# Reading a Predicted Antibody Interface, One Swap at a Time

Target, HicB family protein from Solidesulfovibrio magneticus: MKYKDFIGEFEYDAEAKFFHGRVVNIRDTVTFEGASASELEQALTDSVEDYLEFCRDLGREPDKPFSGKFN

Starting design, with VH and VL each numbered sequentially from 1: VH: QVQLVQSGGEVKKPGASVKVSCKASGYTSFNFAISWVRQAPGQGLEWMGWIQFKNGKTNYEQKFQGRVTMTTDTSTGTAYMELRSLTSDDTAVYYCARGYPPSAGGGGEGGMAVWGQGTTVTVSS VL: DIQLTQSPDSLAVSLGERATINCKSSQSVYDSFIGKNYLAWYQQKPGQPPKLLIYWASERLSGVPDRFSGSGSGTDFTLTISSLQAEDVAVYYCQQGSGGTATFGGGTKVDIK

Predicted complex (target, then binder):
């Protein structure tokens, strides 16, 4: 899943019965969680917007997403 | 400038309830969670739970389940924590705090980067 | 329920000397999906709210002096103040956030010897 060129990947935690995700195309750590695909999409959007706002508030540059690269 | 501003201190009788407010100012979005943490006089920090500001999803510490209600009002940018059936053991400073690093969909469990000034609640007979 | 045990309860260190604070978790706080430990360190001075120093076990928050460092993984974590300054006199807390809940350690009071 994707928002503003940030690529999110997720996996199901069978014990907790929810999905946990991370943005995979930046070096900073940005995570998101949800119980459904629609919750995950909204959580990715929210986490990216919060990350961008927090970087602005700290006066630091957010990581640029790697285009087409992973790992 | 981003900050969390809490309501003033309160004195309560045992059996009463208290509702503490936490206004998030200087934010352009509310894509974060607010944790509530209390500290009794001379004691350590005790996490009470979190609320996701935008959607109202909560996770309460088991000790407070059934006695605590956390809510938000996105139109005013304010989070609330209500604690019911107060006893003298509930005398503490109550803090609100914003989580860090960002984790939308979860709570502020990764760390709490911005803290309110604290609200002193005194429960005495 | 994850419990955090801090040691020592209090510590007196001469100015300019190293202060070391330990935090032990009853369960691992490592998340293999993100490759990070859900562990944070706070400083609290009297009459003030806590101040975040370290998150993800070892990452220093912007504006925190270099003399503060965090280390460890899984269950055993350390906060080190490499050269204690007068303004570092405070109570220090560790906090875990694994599993969607938070727990604080009991605190460690740091004083000047």
């Amino acid at each position: 899943m994707k928002y503003k060129d940030f690529i999110g990947e997720f996996e199901y935690d069978a014990e907790a019965k929810f999905f946990h995700g991370r943005v995979v195309n930046i070096r900073d750590t940005v995570t998101f969680e949800g119980a459904s695909a629609s919750e995950l999409e909204q959580a990715l959007t929210d986490s990216v917007e919060d990350y961008l706002e927090f970087c602005r508030d700290l006066g630091r540059e957010p990581d640029k997403p790697f285009s087409g690269k992973f790992n | 400038q981003v900050q969390l501003v809490q309501s003033g201190g309160e004195v309560k009788k045992p059996g009463a309830s208290v509702k503490v407010s936490c206004k998030a100012s200087g934010y352009t979005s509310f894509n974060f969670a607010i944790s509530w943490v209390r500290q009794a006089p001379g004691q350590g920090l005790e996490w009470m739970g979190w609320i996701q500001f935008k959607n109202g999803k909560t996770n309460y510490e088991q000790k407070f389940q059934g006695r605590v209600t956390m809510t938000t009002d996105t139109s005013t940018g304010t989070a609330y924590m209500e604690l019911r059936s107060l006893t003298s053991d509930d005398t503490a400073v109550y803090y609100c705090a914003r989580g860090y690093p960002p984790s939308a969909g979860g709570g502020g469990e990764g760390g709490m980067a911005v803290w309110g000034q604290g609200t002193t609640v005194t429960v005495s007979s | 329920d994850i419990q955090l045990t801090q040691s020592p309860d209090s510590l007196a260190v001469s100015l300019g000397e190293r202060a070391t604070i330990n935090c032990k978790s009853s369960q691992s706080v490592y998340d293999s999906f993100i490759g990070k430990n859900y562990l944070a360190w706070y400083q609290q001075k009297p009459g003030q709210p806590p101040k975040l120093l370290i998150y993800w076990a070892s990452e220093r928050l912007s504006g925190v002096p270099d003399r503060f460092s965090g280390s460890g993984s899984g269950t055993d974590f350390t906060l080190t103040i490499s050269s204690l300054q007068a303004e570092d006199v405070a109570v220090y807390y560790c906090q875990q956030g694994s599993g969607g809940t938070a727990t604080f350690g009991g605190g460690t009071k740091v004083d000047i010897k």

Every structure and every binding outcome here is computed; none has been measured.

## VH CDR3 and VL CDR2

Q: The starting design is the first incumbent. In VH CDR3, what happens with Y to V at position 100 and P to S at position 102?

A: The variant scores above the incumbent, and both swaps are carried forward. Y100 had rested against target F54, and V100 loses that contact. P102 had touched target D50 and Y51, while S102 only grazes T31, S47 and D50. The gain appears between them, where the unchanged VH P101 now meets Y51 and F54. Perhaps the smaller neighbors give P101 room, though the pair is never separated.

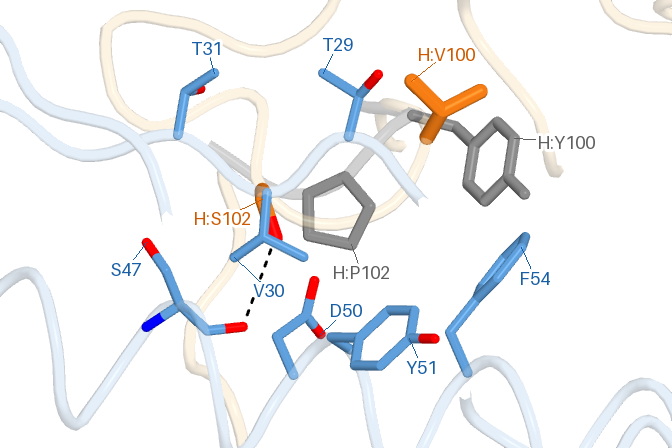
Close-up of VH Y100V and P102S, with the old side chains in gray, the new ones in orange and target residues including D50, Y51 and F54 in blue. The close-ups each come from a single predicted structure, whose polar contacts are dashed; the text counts only contacts that most of the models share.

Q: Now V to P at position 114 in VH CDR3, together with L to A at position 61 in VL CDR2. How does the pair fare?

A: It falls far behind in the prediction, so the incumbent stays. V114 had no lasting target contact, and VL L61 made only a light one with target L58. The model finds no trustworthy placement for the new variant, so its contacts cannot explain the drop. Proline's rigidity may disturb the loop, but alanine's smaller side chain could also contribute.

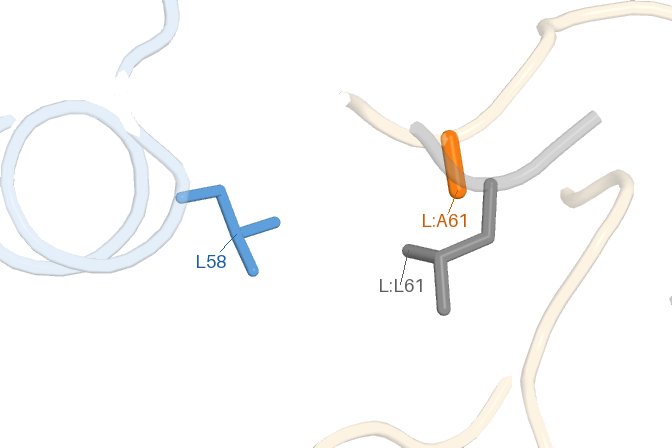
Close-up of VL L61A beside target L58.

## VH CDR1 and its neighbors

Q: VH CDR1 lies along a target helix rich in acidic residues. What do Y to T at position 27 and S to V at position 29 do there?

A: The variant is predicted to bind more weakly, and neither swap is kept. T27 gains a hydrogen bond to target E53, where Y27 had only brushed E53 and D57. S29, however, had bonded to E53 through both backbone and side chain; V29 loses both bonds and touches E49 instead. VH T28 also loses a bond to E53. A likely factor is that valine's nonpolar side chain cannot hydrogen-bond to an acid, even though VH K54 gains a salt bridge with D46.

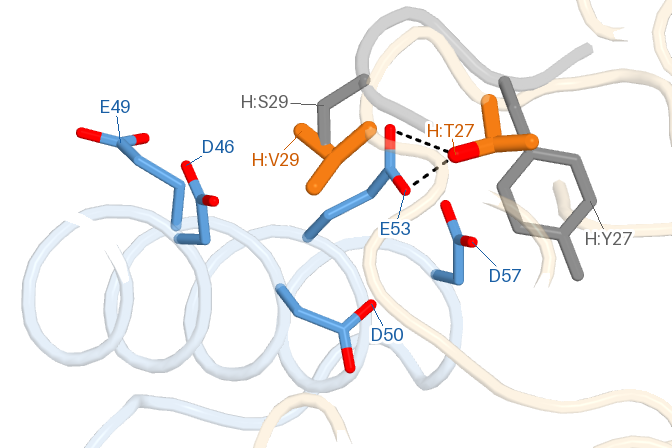
Close-up of VH Y27T and S29V near target D46, E49, D50, E53 and D57.

Q: Three swaps come together: P to F at position 101 and S to N at position 103 in VH CDR3, and L to F at position 61 in VL CDR2. Do they help?

A: The variant comes out ahead in the prediction, and all three become part of the incumbent. F101 keeps P101's contacts with target Y51 and F54 and adds D28 and C55. N103 hydrogen-bonds to T31, E33 and the backbone of F32, where S103 had no lasting contact. VL F61 now sits firmly against L58. Larger aromatic surface and a more capable polar side chain plausibly both help, but the shares are unknown.

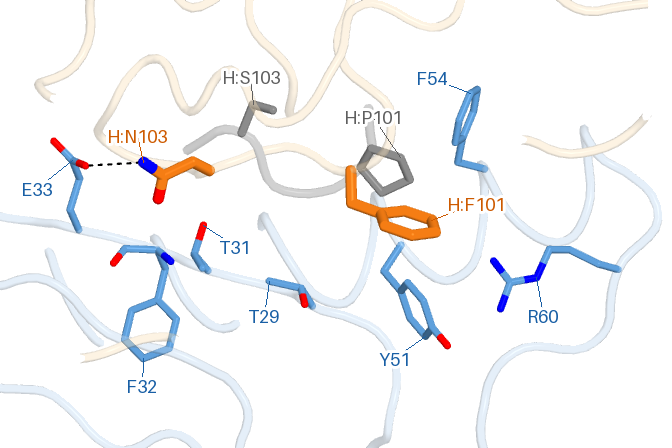
Close-up of VH P101F and S103N near target T29, T31, F32, E33, Y51, F54 and R60.

Q: What if S becomes R at position 29 in VH CDR1, A becomes L at position 113 in VH CDR3, and F becomes M at position 61 in VL CDR2?

A: The variant roughly ties with the incumbent, which stays in place. R29 gives up both of serine's bonds to target E53 but forms a salt bridge with D46 and touches E49. L113 still meets F54, as A113 did, while VL M61 trades L58 for F54. Positive charge suits this acidic stretch, so the gains and losses may simply offset each other.

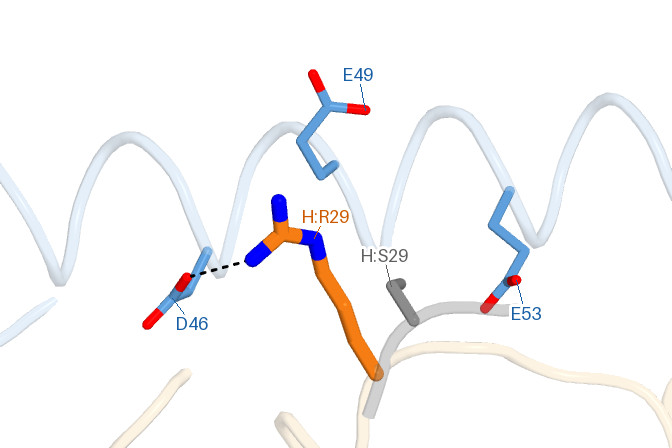
Close-up of VH S29R near target D46, E49 and E53.

Q: S to R at position 29 returns, this time with K to Y at position 57 in VH CDR2. Does the new partner matter?

A: This variant underperforms the incumbent in silico and is set aside. R29 again exchanges its E53 bonds for a salt bridge with target D46. K57 had lightly touched E33, whereas Y57 hydrogen-bonds to E39. Since R29 took part in a near tie before, suspicion falls on losing lysine's positive charge near E33, but no variant tests K57Y alone.

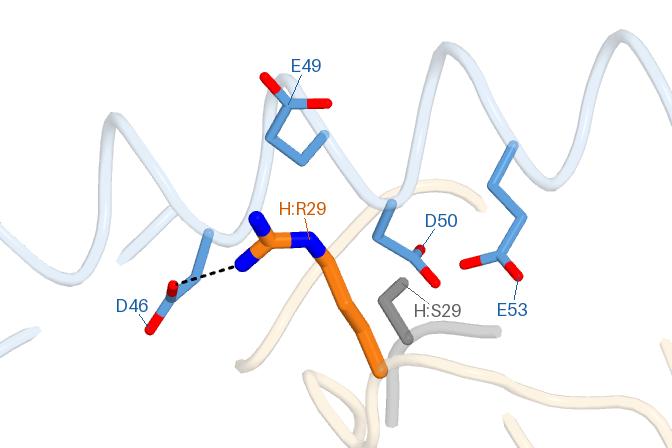
Close-up of VH S29R near target D46, E49, D50 and E53.

## VH CDR3 and VL CDR1

Q: In VH CDR3, S goes to Y at position 102 and A to P at position 104; in VL CDR2, F goes to Y at position 61. What follows?

A: The variant scores below the incumbent, and no swap is carried forward. Y102 keeps a backbone hydrogen bond to target D50 but loses the one to S47. A104 had held E33 and S47 through its backbone and nestled against A43, D46 and S47; P104 only grazes T31 and S47. VL Y61 still touches L58 and adds F54. Proline's reduced ability to form backbone hydrogen bonds is a reasonable suspect.

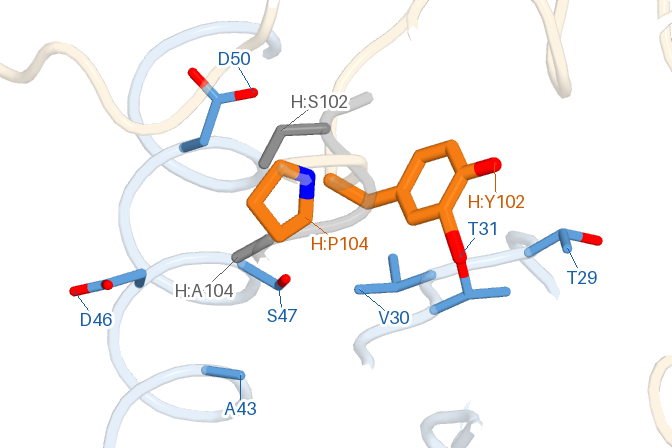
Close-up of VH S102Y and A104P near target T31, A43, D46, S47 and D50.

Q: Next, S to P at position 29 in VH CDR1 and F to A at position 33 in VL CDR1. How does binding change?

A: Binding is predicted to weaken, and the incumbent holds. P29 keeps no lasting contact, and both it and neighboring T28 lose their bonds to target E53. VL F33 had filled a patch formed by F10, E11, H20, G21 and R22, with a backbone bond to R22. A33 reaches only E11 and H20. The smaller side chain probably leaves much of that patch uncovered, but the VH losses may matter as well.

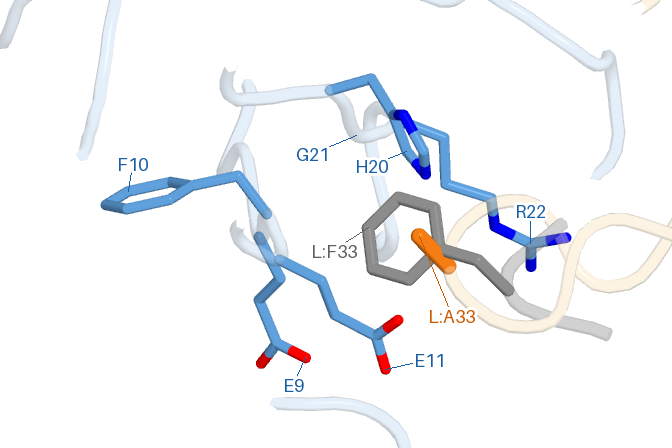
Close-up of VL F33A near target E9, F10, E11, H20, G21 and R22.

Q: Can polar side chains serve here, with F to N at position 32 in VH CDR1 and I to T at position 34 in VL CDR1?

A: The variant is predicted to bind far more weakly, so neither swap stays. N32 touches target D50 as lightly as F32 did. VL I34 had met R22 and T31, while T34 meets T29. Elsewhere, VH F101 loses F54 and C55, and S29 loses its side-chain bond to E53. Less nonpolar surface may contribute, but these contacts do not fully explain so large a drop.

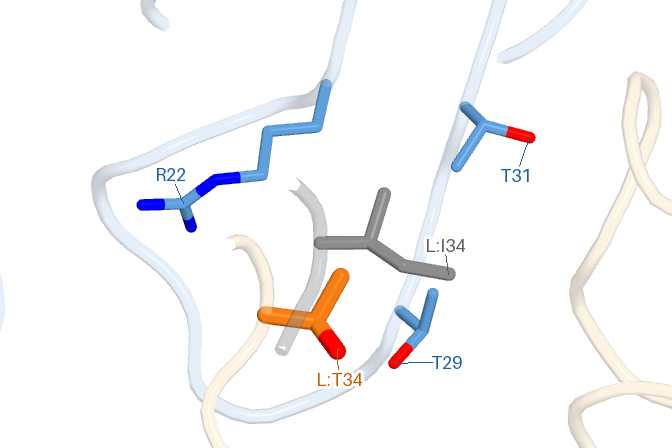
Close-up of VL I34T near target R22, T29 and T31.

Q: What do V to F at position 100 and F to S at position 101 in VH CDR3 do, alongside D to L at position 31 in VL CDR1?

A: The variant lands far below the incumbent in the prediction and is dropped. S101 has none of F101's contacts with target D28, Y51, F54 and C55. F100 does not take them over, and VL L31 loses a light touch on H20. The likeliest reason is the loss of aromatic surface at position 101, though the three swaps are not separated.

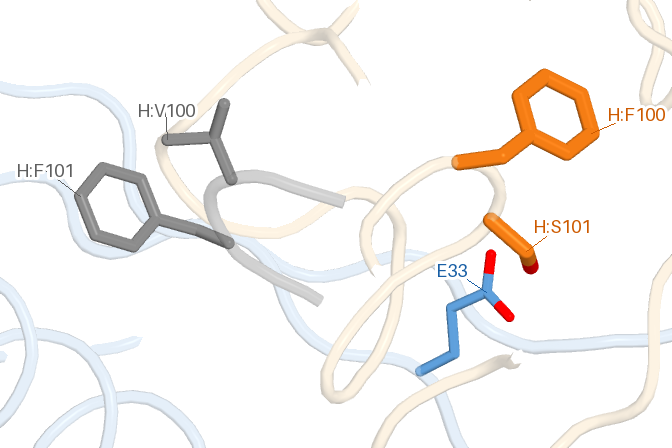
Close-up of VH V100F and F101S, with the old binder laid onto the new pose and target E33 drawn.

## VH loops and the VL CDR1 patch

Q: Consider S to I at position 29 in VH CDR1 with K to E at position 57 in VH CDR2. Where does this pair land?

A: It comes out behind in the prediction, leaving the incumbent unchanged. I29 keeps the backbone bond to target E53 and touches E49 and D50, but the side-chain bond to E53 is gone. E57 has no lasting contact, where K57 had brushed E33. Placing a negative charge near acidic E33 is plausibly unfavorable, and isoleucine may add to the cost.

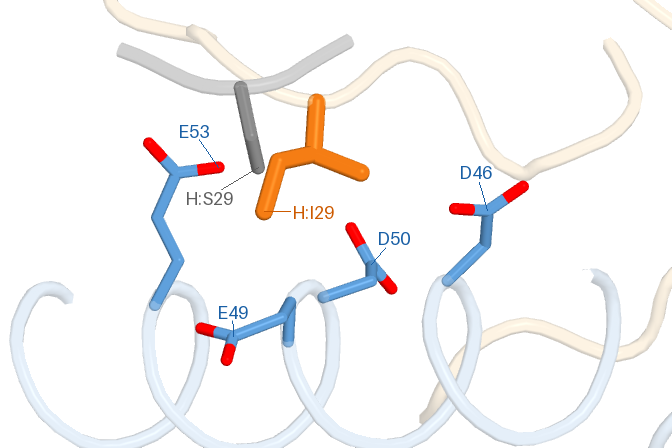
Close-up of VH S29I near target D46, E49, D50 and E53.

Q: Now F to L at position 101 in VH CDR3 and F to Y at position 33 in VL CDR1. Are these close substitutes good enough?

A: The variant underperforms the incumbent in silico, and both phenylalanines remain. L101 touches only target T29 and Y51, losing D28, F54 and C55. VL Y33 gains hydrogen bonds to the backbones of E9 and H20 and keeps its own backbone bond to R22, but loses F10. Leucine's lack of an aromatic ring may cost contact, though tyrosine's part cannot be excluded.

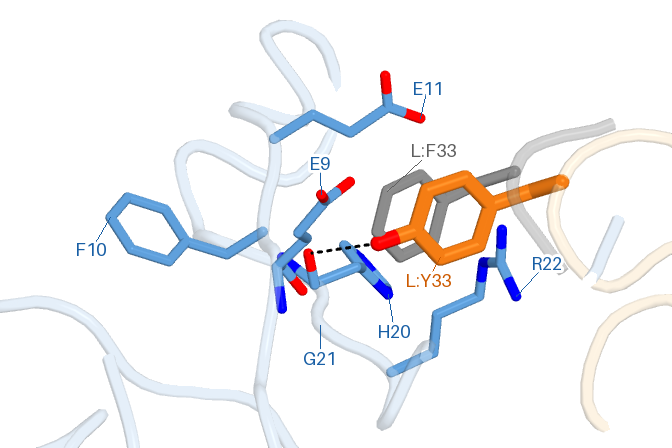
Close-up of VL F33Y near target E9, F10, E11, H20, G21 and R22.

Q: How does the design respond to N to I at position 31 in VH CDR1 and N to S at position 103 in VH CDR3?

A: The variant is predicted to bind more weakly, and both asparagines stay. I31 keeps the contact with target D46 and adds D50. N103 had bonded to T31, E33 and the F32 backbone, but S103 only grazes T31 and S47. The shorter serine probably cannot replace those bonds; a nonpolar residue beside acids may also hurt.

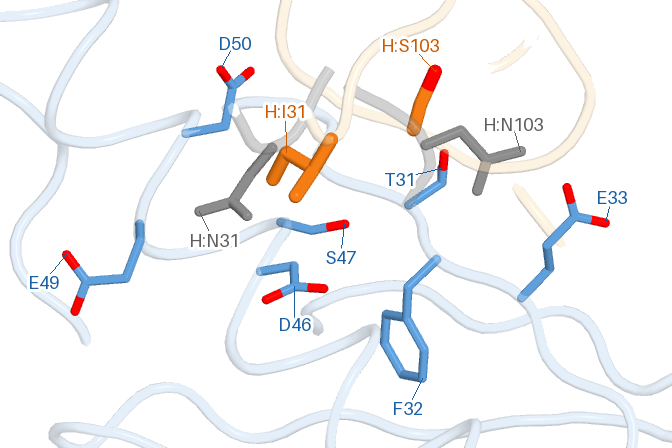
Close-up of VH N31I and N103S near target T31, F32, E33, D46, S47 and D50.

Q: F to Y at position 33 in VL CDR1 comes back, now with S to G at position 62 in VL CDR2. What does the prediction say?

A: The variant scores far below the incumbent and is not kept. Y33 bonds to the backbone of target E9 but loses F10 and the backbone bond to R22. G62 gives up S62's contact with L58. Tyrosine's added polarity may suit the patch poorly, yet glycine's missing side chain could be equally important.

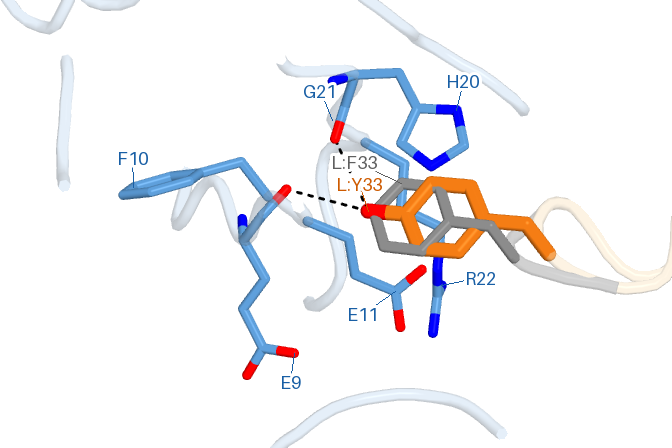
Close-up of VL F33Y near target E9, F10, E11, H20, G21 and R22.

Q: Finally for VH CDR1, what do F to K at position 32 and A to G at position 33 bring?

A: The variant outperforms the incumbent in silico, and both swaps are adopted. K32 forms a salt bridge with target D50, which F32 had barely met. Neither A33 nor G33 has a lasting target contact. VH N31 gains a bond to D46, and V2 gains contacts with F54 and D57, while S29 loses its side-chain bond to E53. Opposite charges offer a plausible reason, but glycine's effect is not isolated.

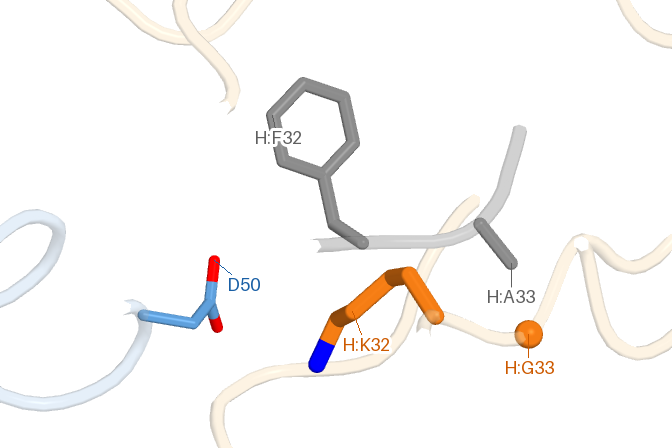
Close-up of VH F32K and A33G near target D50.

## The final design

This last variant is the best overall, and is predicted to bind far more tightly than the starting design. It combines F32K, A33G, Y100V, P101F, P102S and S103N in VH with L61F in VL.

Final design: VH: QVQLVQSGGEVKKPGASVKVSCKASGYTSFNKGISWVRQAPGQGLEWMGWIQFKNGKTNYEQKFQGRVTMTTDTSTGTAYMELRSLTSDDTAVYYCARGVFSNAGGGGEGGMAVWGQGTTVTVSS VL: DIQLTQSPDSLAVSLGERATINCKSSQSVYDSFIGKNYLAWYQQKPGQPPKLLIYWASERFSGVPDRFSGSGSGTDFTLTISSLQAEDVAVYYCQQGSGGTATFGGGTKVDIK

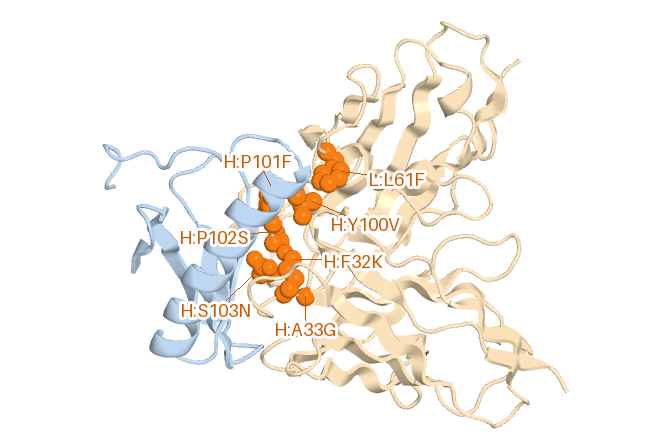
The whole final complex, with the target in pale blue, the binder in pale orange and the side chains that differ from the start as orange spheres.

## What this target wants from a binder

The predictions favor positive charge in VH facing the target's acids. K32 pairs with D50, and K57 with E33; variants replacing K57 with tyrosine or glutamate fall behind, always with a partner swap. R98 and K54 also pair with D50 and D46, but neither is tested.

They favor an aromatic side chain at VH 101, against Y51 and F54. Leucine and serine there both appear in weaker variants. At VH 103, asparagine is favored over serine for its polar contacts around T31.

In VL, phenylalanine at 33 suits the patch from F10 to R22; alanine and tyrosine appear only in losing combinations. Phenylalanine at 61 covers F54 and L58, though methionine there takes part in a near tie.

The predictions advise caution with proline at VH 29, 104 and 114, with nonpolar residues at VH 29, and with negative charge near E33. Serine at VH 29 is never beaten, although arginine comes level in one combination. Most of these lessons rest on swaps made together, so each is a lead to test singly, not a settled rule.